Student: The target is the ribosomal silencing factor RsfS from Pelosinus: MSDTTKTLEEMIVAAAEDKKATDVVVLNVDGVSSVADFYVVCSAKSTIQVQAIADNIEDELKKQGIDLLHKEGHRQGRWILLDFGSGIAHIFVEEEREYYNLERLWGKARAMDSEEQLSENK

The starting design is a 64-residue minibinder: PETKAQLEVRLRMLRAILGRLARQFAEAERAGDERRMIAVFMDGLYHTQEAQGTEEKIRDIEAQ

Here is the predicted structure of the unmutated complex.
Amino acid sequence: MSDTTKTLEEMIVAAAEDKKATDVVVLNVDGVSSVADFYVVCSAKSTIQVQAIADNIEDELKKQGIDLLHKEGHRQGRWILLDFGSGIAHIFVEEEREYYNLERLWGKARAMDSEEQLSENK
Amino acid sequence: PETKAQLEVRLRMLRAILGRLARQFAEAERAGDERRMIAVFMDGLYHTQEAQGTEEKIRDIEAQ
């Protein structure tokens, strides 16, 4: 049978690895996420490499007829988001991955929940 | 092109979404629902990046 039946997630992973992305993780969130069916998270050492990875993912998927719906962060190249609808790719500079994954963004949310004073007005 | 006022409305909406996701994460934690914890966390990253992009656009307008 044909070898041309790669899934969207397989195409994203292959395109990321082609440009030497590291720490590539696929997270299946189908049925529980309101945003996507899956996330691909990967890293690189420099903003130039992060941008090259993102560009390659976009270009390779476009060759397969899959257009990008939304892109964020490309100008700075420290954390790029690519939205393909059912799948989302996050490409981080290594320092940014540690920073954004752990404390700055989600630490505030955890602190709010620990207080058990859930106010929308902060 | 978006106005500053439109961007500020979007930013408030995104911050509200992030607040809701934080509560959903705590609920999933209490339930031991690891898949839901992962999904809510990753949805949070998505909206966080949108919020940062929106903040950047506001700063760009303010710098003109």
């Amino acid at each position: 049978m044909s070898d041309t039946t790669k899934t969207l997630e397989e195409m994203i992973v292959a395109a990321a690895e082609d440009k030497k992305a590291t720490d590539v993780v696929v997270l299946n969130v189908d049925g529980v996420s309101s945003v996507a069916d899956f996330y691909v998270v990967c890293s690189a050492k420099s903003t130039i490499q992060v941008q090259a990875i993102a560009d390659n993912i976009e270009d390779e998927l476009k060759k397969q007829g899959i257009d990008l719906l939304h892109k964020e962060g490309h100008r700075q190249g420290r954390w790029i988001l690519l939205d393909f609808g059912s799948g989302i790719a996050h490409i981080f500079v290594e320092e940014e991955r540690e920073y954004y994954n752990l404390e700055r963004l989600w630490g505030k949310a955890r602190a709010m929940d620990s207080e058990e004073q859930l106010s929308e007005n902060k | 092109p978006e106005t500053k006022a439109q961007l500020e409305v979007r930013l408030r909406m995104l911050r509200a979404i992030l607040g809701r996701l934080a509560r959903q994460f705590a609920e999933a934690e209490r339930a031991g629902d690891e898949r839901r914890m992962i999904a809510v966390f990753m949805d949070g990253l998505y909206h966080t990046q949108e919020a940062q992009g929106t903040e950047e656009k506001i700063r760009d307008i303010e710098a003109q």

Where does it sit?

Tutor: Its second helix lies across the target's strands, meeting target L27, Y39, W79, L81 and I88. One end reaches the target loop containing V32, S33, S34 and V35, and the other reaches target R75. Structures and outcomes here are computed, not measured, with each change's effect inferred from how a model rates the interface.

Student: What does Q52N/E55A do to the binder?

Tutor: The predicted effect is positive, and this becomes the best design so far. In helix 2, Q52 hydrogen bonds to target Y100, whereas the shorter N52 only grazes target W79. Position 55 has no lasting contact either way. Alanine may favor the helix, but the contacts don't explain the gain, and neither change can be credited alone.

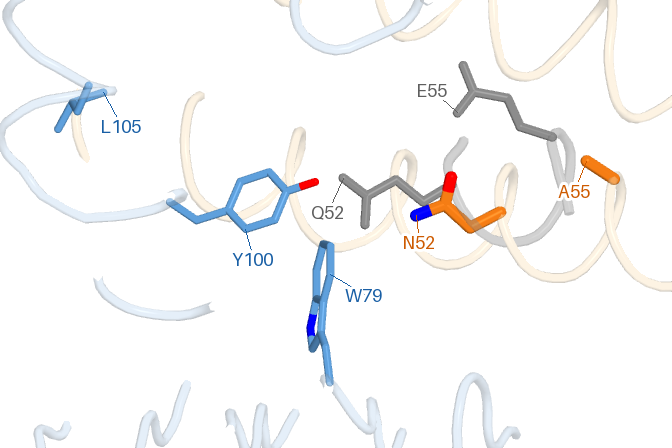
Q52N/E55A near target W79 and Y100, with old side chains gray, new ones orange and target residues blue. These views use one predicted model apiece and draw its polar contacts as dashes; only those that persist from model to model count as bonds in the text.

Student: Building on that, what about R35Q?

Tutor: The prediction is essentially unchanged, so R35 stays. From early in helix 2, it hydrogen bonds to target N28 and the backbone of target N28 and D30. Glutamine just brushes target V32, while the binder shifts and its I38 meets target L105, possibly offsetting the loss.

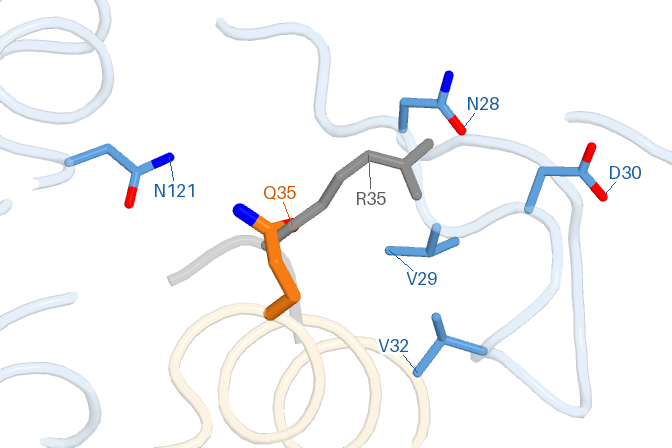
R35Q beside target N28, D30 and V32.

Student: And A22P?

Tutor: It has a positive predicted effect and is carried forward. Neither residue makes a steady target contact from this spot in helix 1. Elsewhere, binder E50 now rests against target H70 and hydrogen bonds to it, though it also nears the like charge of target E72. Proline can bend a helix, so the benefit may come from an indirect adjustment of the binder's shape.

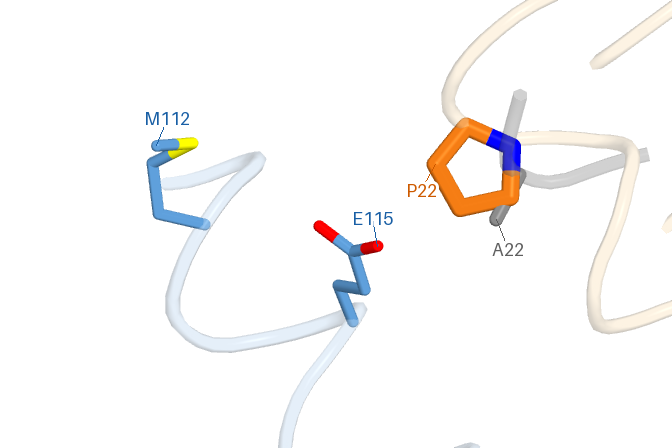
A22P with target M112 and E115.

Student: How does H47Y fare?

Tutor: It comes out neutral and isn't adopted. In helix 2, tyrosine settles against target V35, which histidine only skims, but neighboring binder Y46 loses its packing against target D83. The two differences may cancel.

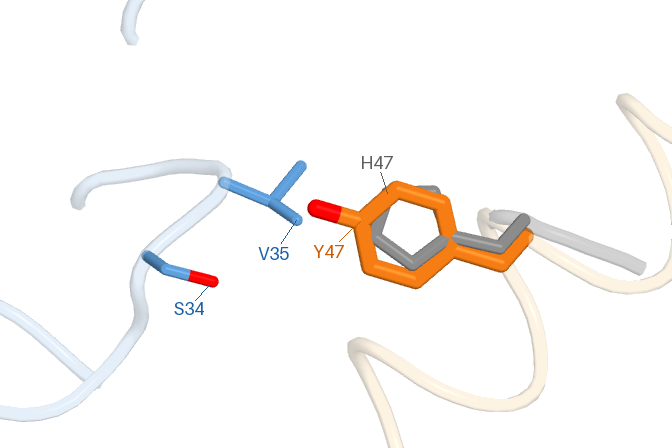
H47Y next to target S34 and V35.

Student: What happens with R35I?

Tutor: There is no appreciable predicted effect, and we keep arginine. Isoleucine trades the hydrogen bonds to target N28 and D30 for nonpolar contact with target V32. Binder R36 and L45 gain contacts with target V32 and L102 respectively, while binder F41 leaves target W106. With glutamine also tolerated, R35's hydrogen bonds look replaceable.

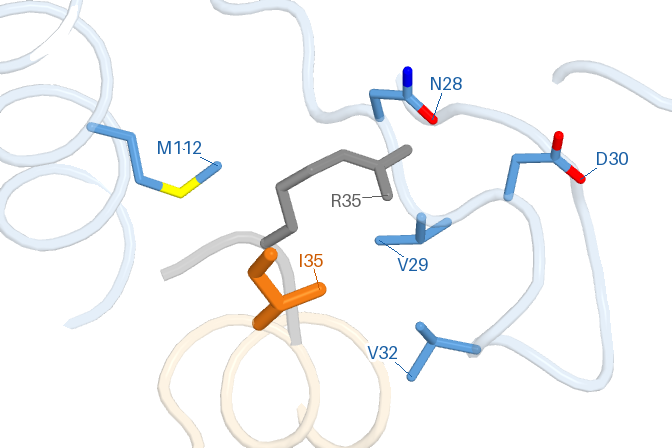
R35I with target N28, D30 and V32.

Student: What about the candidate with M37L/Y46M?

Tutor: Its predicted effect is strongly negative, so it is dropped. Y46, midway along helix 2, nestles among target V35, H70, L81, D83 and I88 and hydrogen bonds to that aspartate. Methionine keeps most of the packing but loses target H70 and the hydrogen bond. L37 gains a contact with target K108, where M37 had none, and binder F41 loses target W106. The missing ring and hydroxyl are plausible causes, though M37L could contribute.

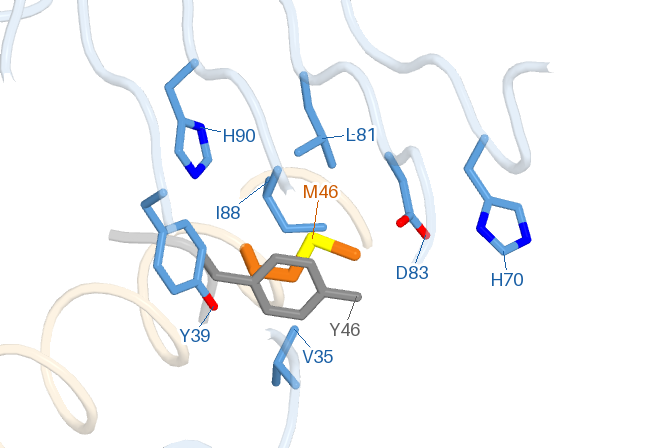
Y46M among target V35, H70, L81, D83 and I88.

Student: And Q49Y?

Tutor: Strongly negative in the prediction, so Q49 remains. Both side chains reach from helix 2 to target W79 and L81 and hydrogen bond to that tryptophan's backbone, and tyrosine adds target E72. However, binder T48 loses target W79, and binder E56 loses its packing with target R75 and its hydrogen bond to target Q76. The bulky ring seems to fit at its neighbors' expense.

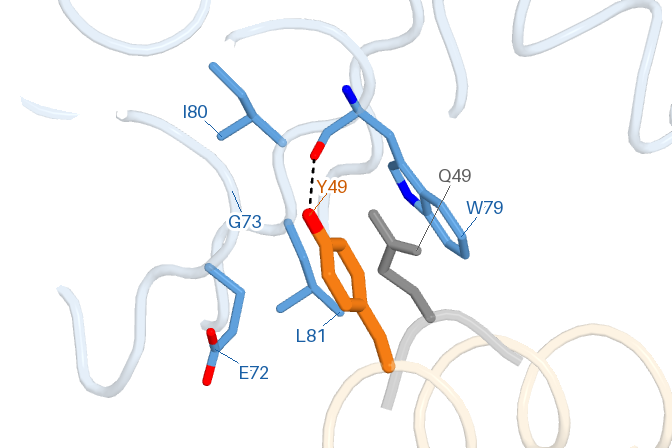
Q49Y near target E72, W79 and L81.

Student: What comes of L45W/K57Y?

Tutor: A large negative predicted effect, and neither is kept. In helix 2, L45 lies against target W79 and Y100, while K57 hardly reaches target E72. The changed binder can't be placed reliably, so there are no new contacts to interpret. Tryptophan may be too big for the leucine's space, but that is conjecture.

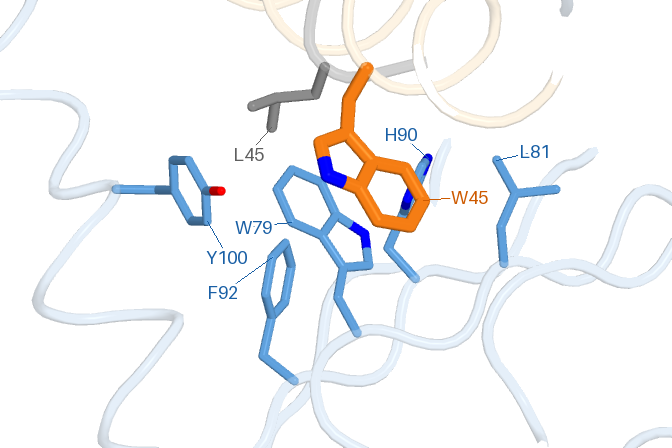
L45W with target W79, F92 and Y100.

Student: How about E29M?

Tutor: The predicted effect is negative, so E29 stays. This helix 1 glutamate has no persistent target partner, and methionine merely grazes target R110. Those contacts leave the decline unexplained.

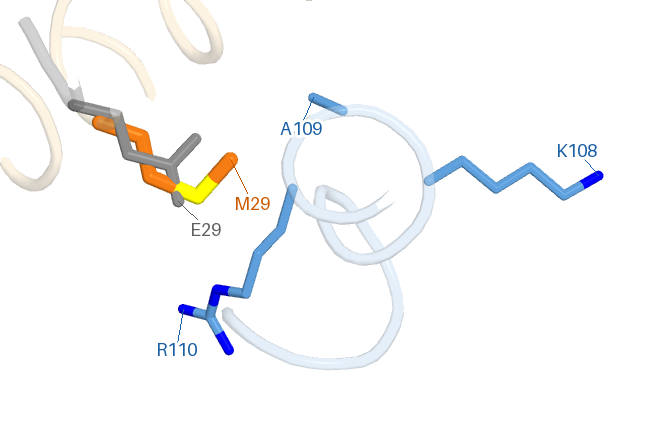
E29M near target K108, A109 and R110.

Student: What does A39R/E50H give?

Tutor: The prediction turns sharply negative, and the pair is discarded. In helix 2, arginine meets target V29, V32 and S33, as alanine does, but binder R35 loses a hydrogen bond to target N28 and binder D43 loses packing against target S33. That suggests crowding at the loop. H50 still touches target H70 but lacks glutamate's hydrogen bond, so either change could be responsible.

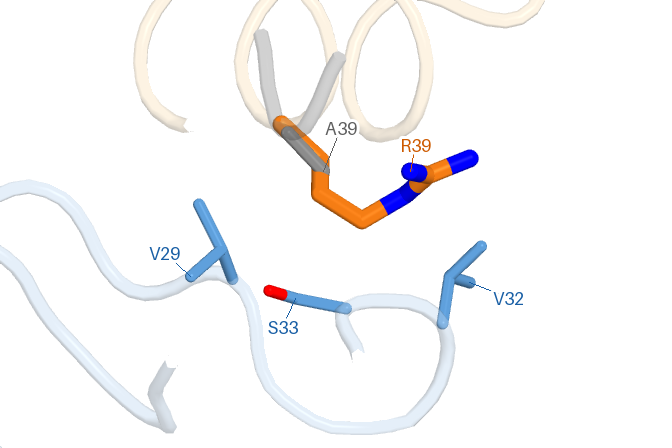
A39R beside target V29, V32 and S33.

Student: And R15H/Y46V?

Tutor: This candidate's predicted effect is strongly negative, and it is set aside. Position 15, in helix 1, has no steady contact before or after. V46 touches target V35, Y39, L81 and I88, but no longer reaches target H70 or D83. Binder M42 and E50 also lose hydrogen bonds to target Y39 and H70. Both replacements of Y46 point toward a need for tyrosine's reach and hydroxyl, although neither is tested alone.

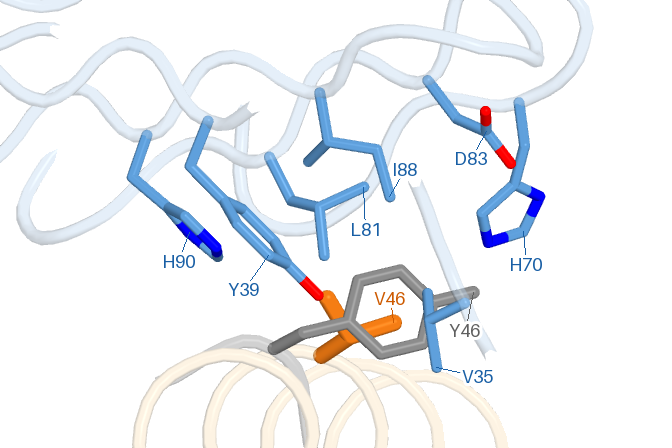
Y46V among target V35, Y39, H70, L81, D83 and I88.

Student: What about F41W/N52V?

Tutor: Its effect is predicted to be negative, leaving the best design so far as it is. F41, in helix 2, sits against target L105 and W106. Tryptophan instead meets target N101, L102 and L105. V52 gives up asparagine's faint touch on target W79, and binder E56 loses its salt bridge to target R75 and hydrogen bond to target Q76. Loosening that end of the helix may be the cost.

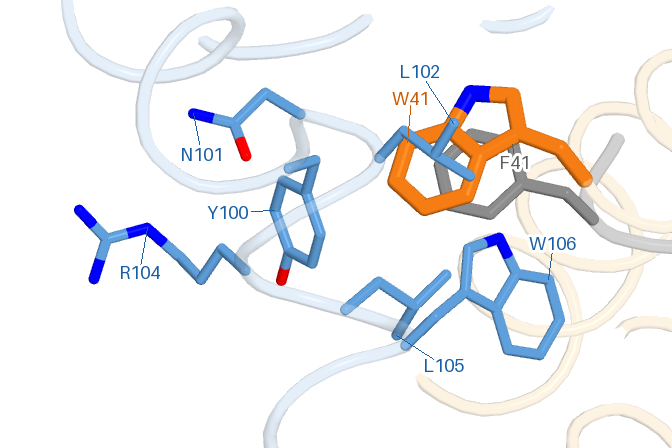
F41W with target N101, L102, L105 and W106.

Student: How does D43T/Q49R turn out?

Tutor: The predicted effect is heavily negative, so both are rejected. D43, in helix 2, hydrogen bonds to target S33, Y39 and the S34 backbone, while Q49 bonds to the backbone of target W79. With both replaced, the binder's placement is too uncertain to read. Disturbing two polar anchors could explain it, but their shares can't be separated.

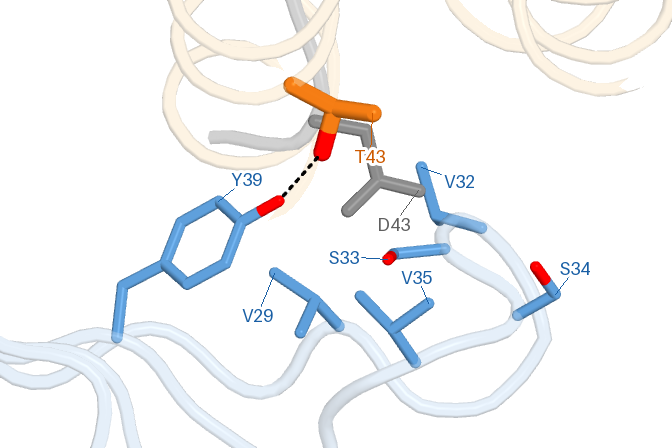
D43T beside target S33, S34, V35 and Y39.

Student: And D43Q/D60G?

Tutor: Also strongly negative in the model, and not retained. Q43 loses aspartate's hydrogen bonds and only brushes target Y39. Near the end of helix 2, G60 loses the salt bridge to target R75. A short carboxylate probably suits the loop's hydroxyl and backbone groups better than a longer amide, and glycine may also fray the helix.

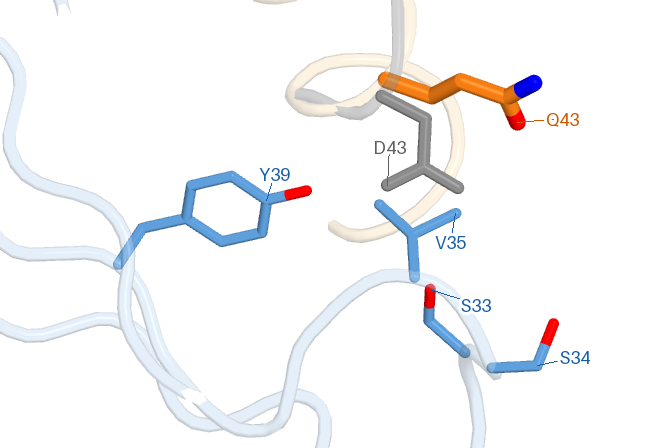
D43Q near target S33, S34, V35 and Y39.

Student: What does H47Y/E50T do?

Tutor: Here the predicted effect is positive, making this the best design so far. Y47 rests on target V35, which histidine scarcely reaches. T50 gives up the hydrogen bond to target H70 and lightly touches target H70, E72 and L81, but it removes a negative charge beside target E72. Since H47Y alone is neutral, E50T appears to matter, by itself or together with Y47, perhaps by relieving repulsion.

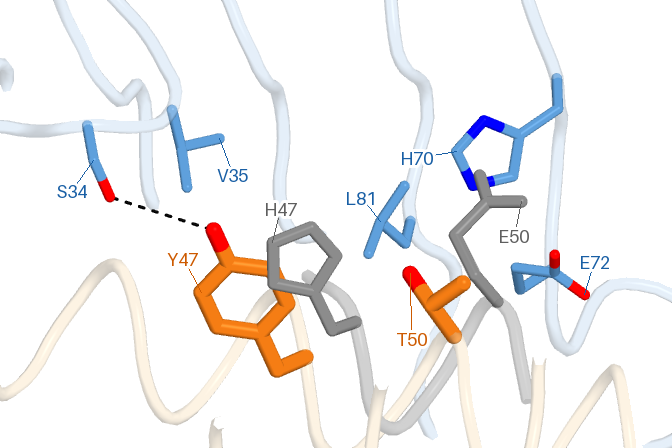
H47Y/E50T with target V35, H70, E72 and L81.

Student: From there, what about D43Q/N52Q?

Tutor: A negative effect is predicted, so neither is adopted. Q52 regains the hydrogen bond to target Y100. Q43 keeps contact with target V35 but loses the bonds to target S33, S34 and Y39, and binder L45 comes away from target Y100. Losing aspartate's network is again a likely cause, though N52Q may share the blame.

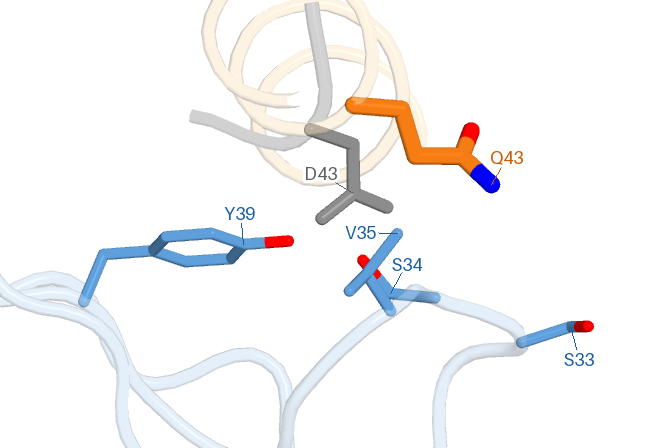
D43Q alongside target S33, S34, V35 and Y39.

Student: Which design is best overall?

Tutor: The one carrying A22P/H47Y/E50T/Q52N/E55A: PETKAQLEVRLRMLRAILGRLPRQFAEAERAGDERRMIAVFMDGLYYTQTANGTAEKIRDIEAQ

Relative to the start, the predicted effect is strongly positive, and the interface is modelled with confidence.

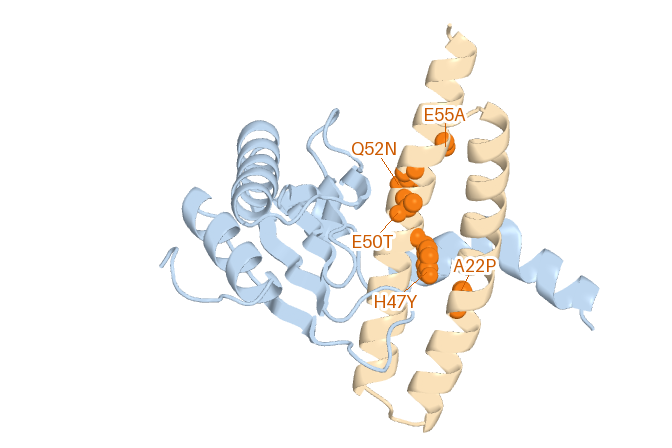
The whole final complex, with the target pale blue, the binder pale orange and side chains that differ from the start as orange spheres.

Student: So what does this target want from a binder?

Tutor: The predictions favor a helix with a snug nonpolar face: binder I38 and M42 on target L27, a small A39 against the loop, F41 on target L102 and L105, and L45 on target W79 and Y100. From helix 1, binder L21 and F25 cover target W106.

They also favor well-fitted polar groups: binder D43 for target S33, S34 and Y39, binder Y46 for target D83, and binder Q49 for the backbone of target W79. Acidic binder E56 and D60 pair with target R75. Binder position 35 is tolerant, while P22, N52 with A55, and Y47 with an uncharged T50 are preferred.

In the binder, the predictions argue against tyrosine at 49 and methionine at 29. Less certainly, because those changes come in pairs, they discourage extra bulk at 39, 41 or 45, replacing D43 or Y46, and leaving an acid beside target E72.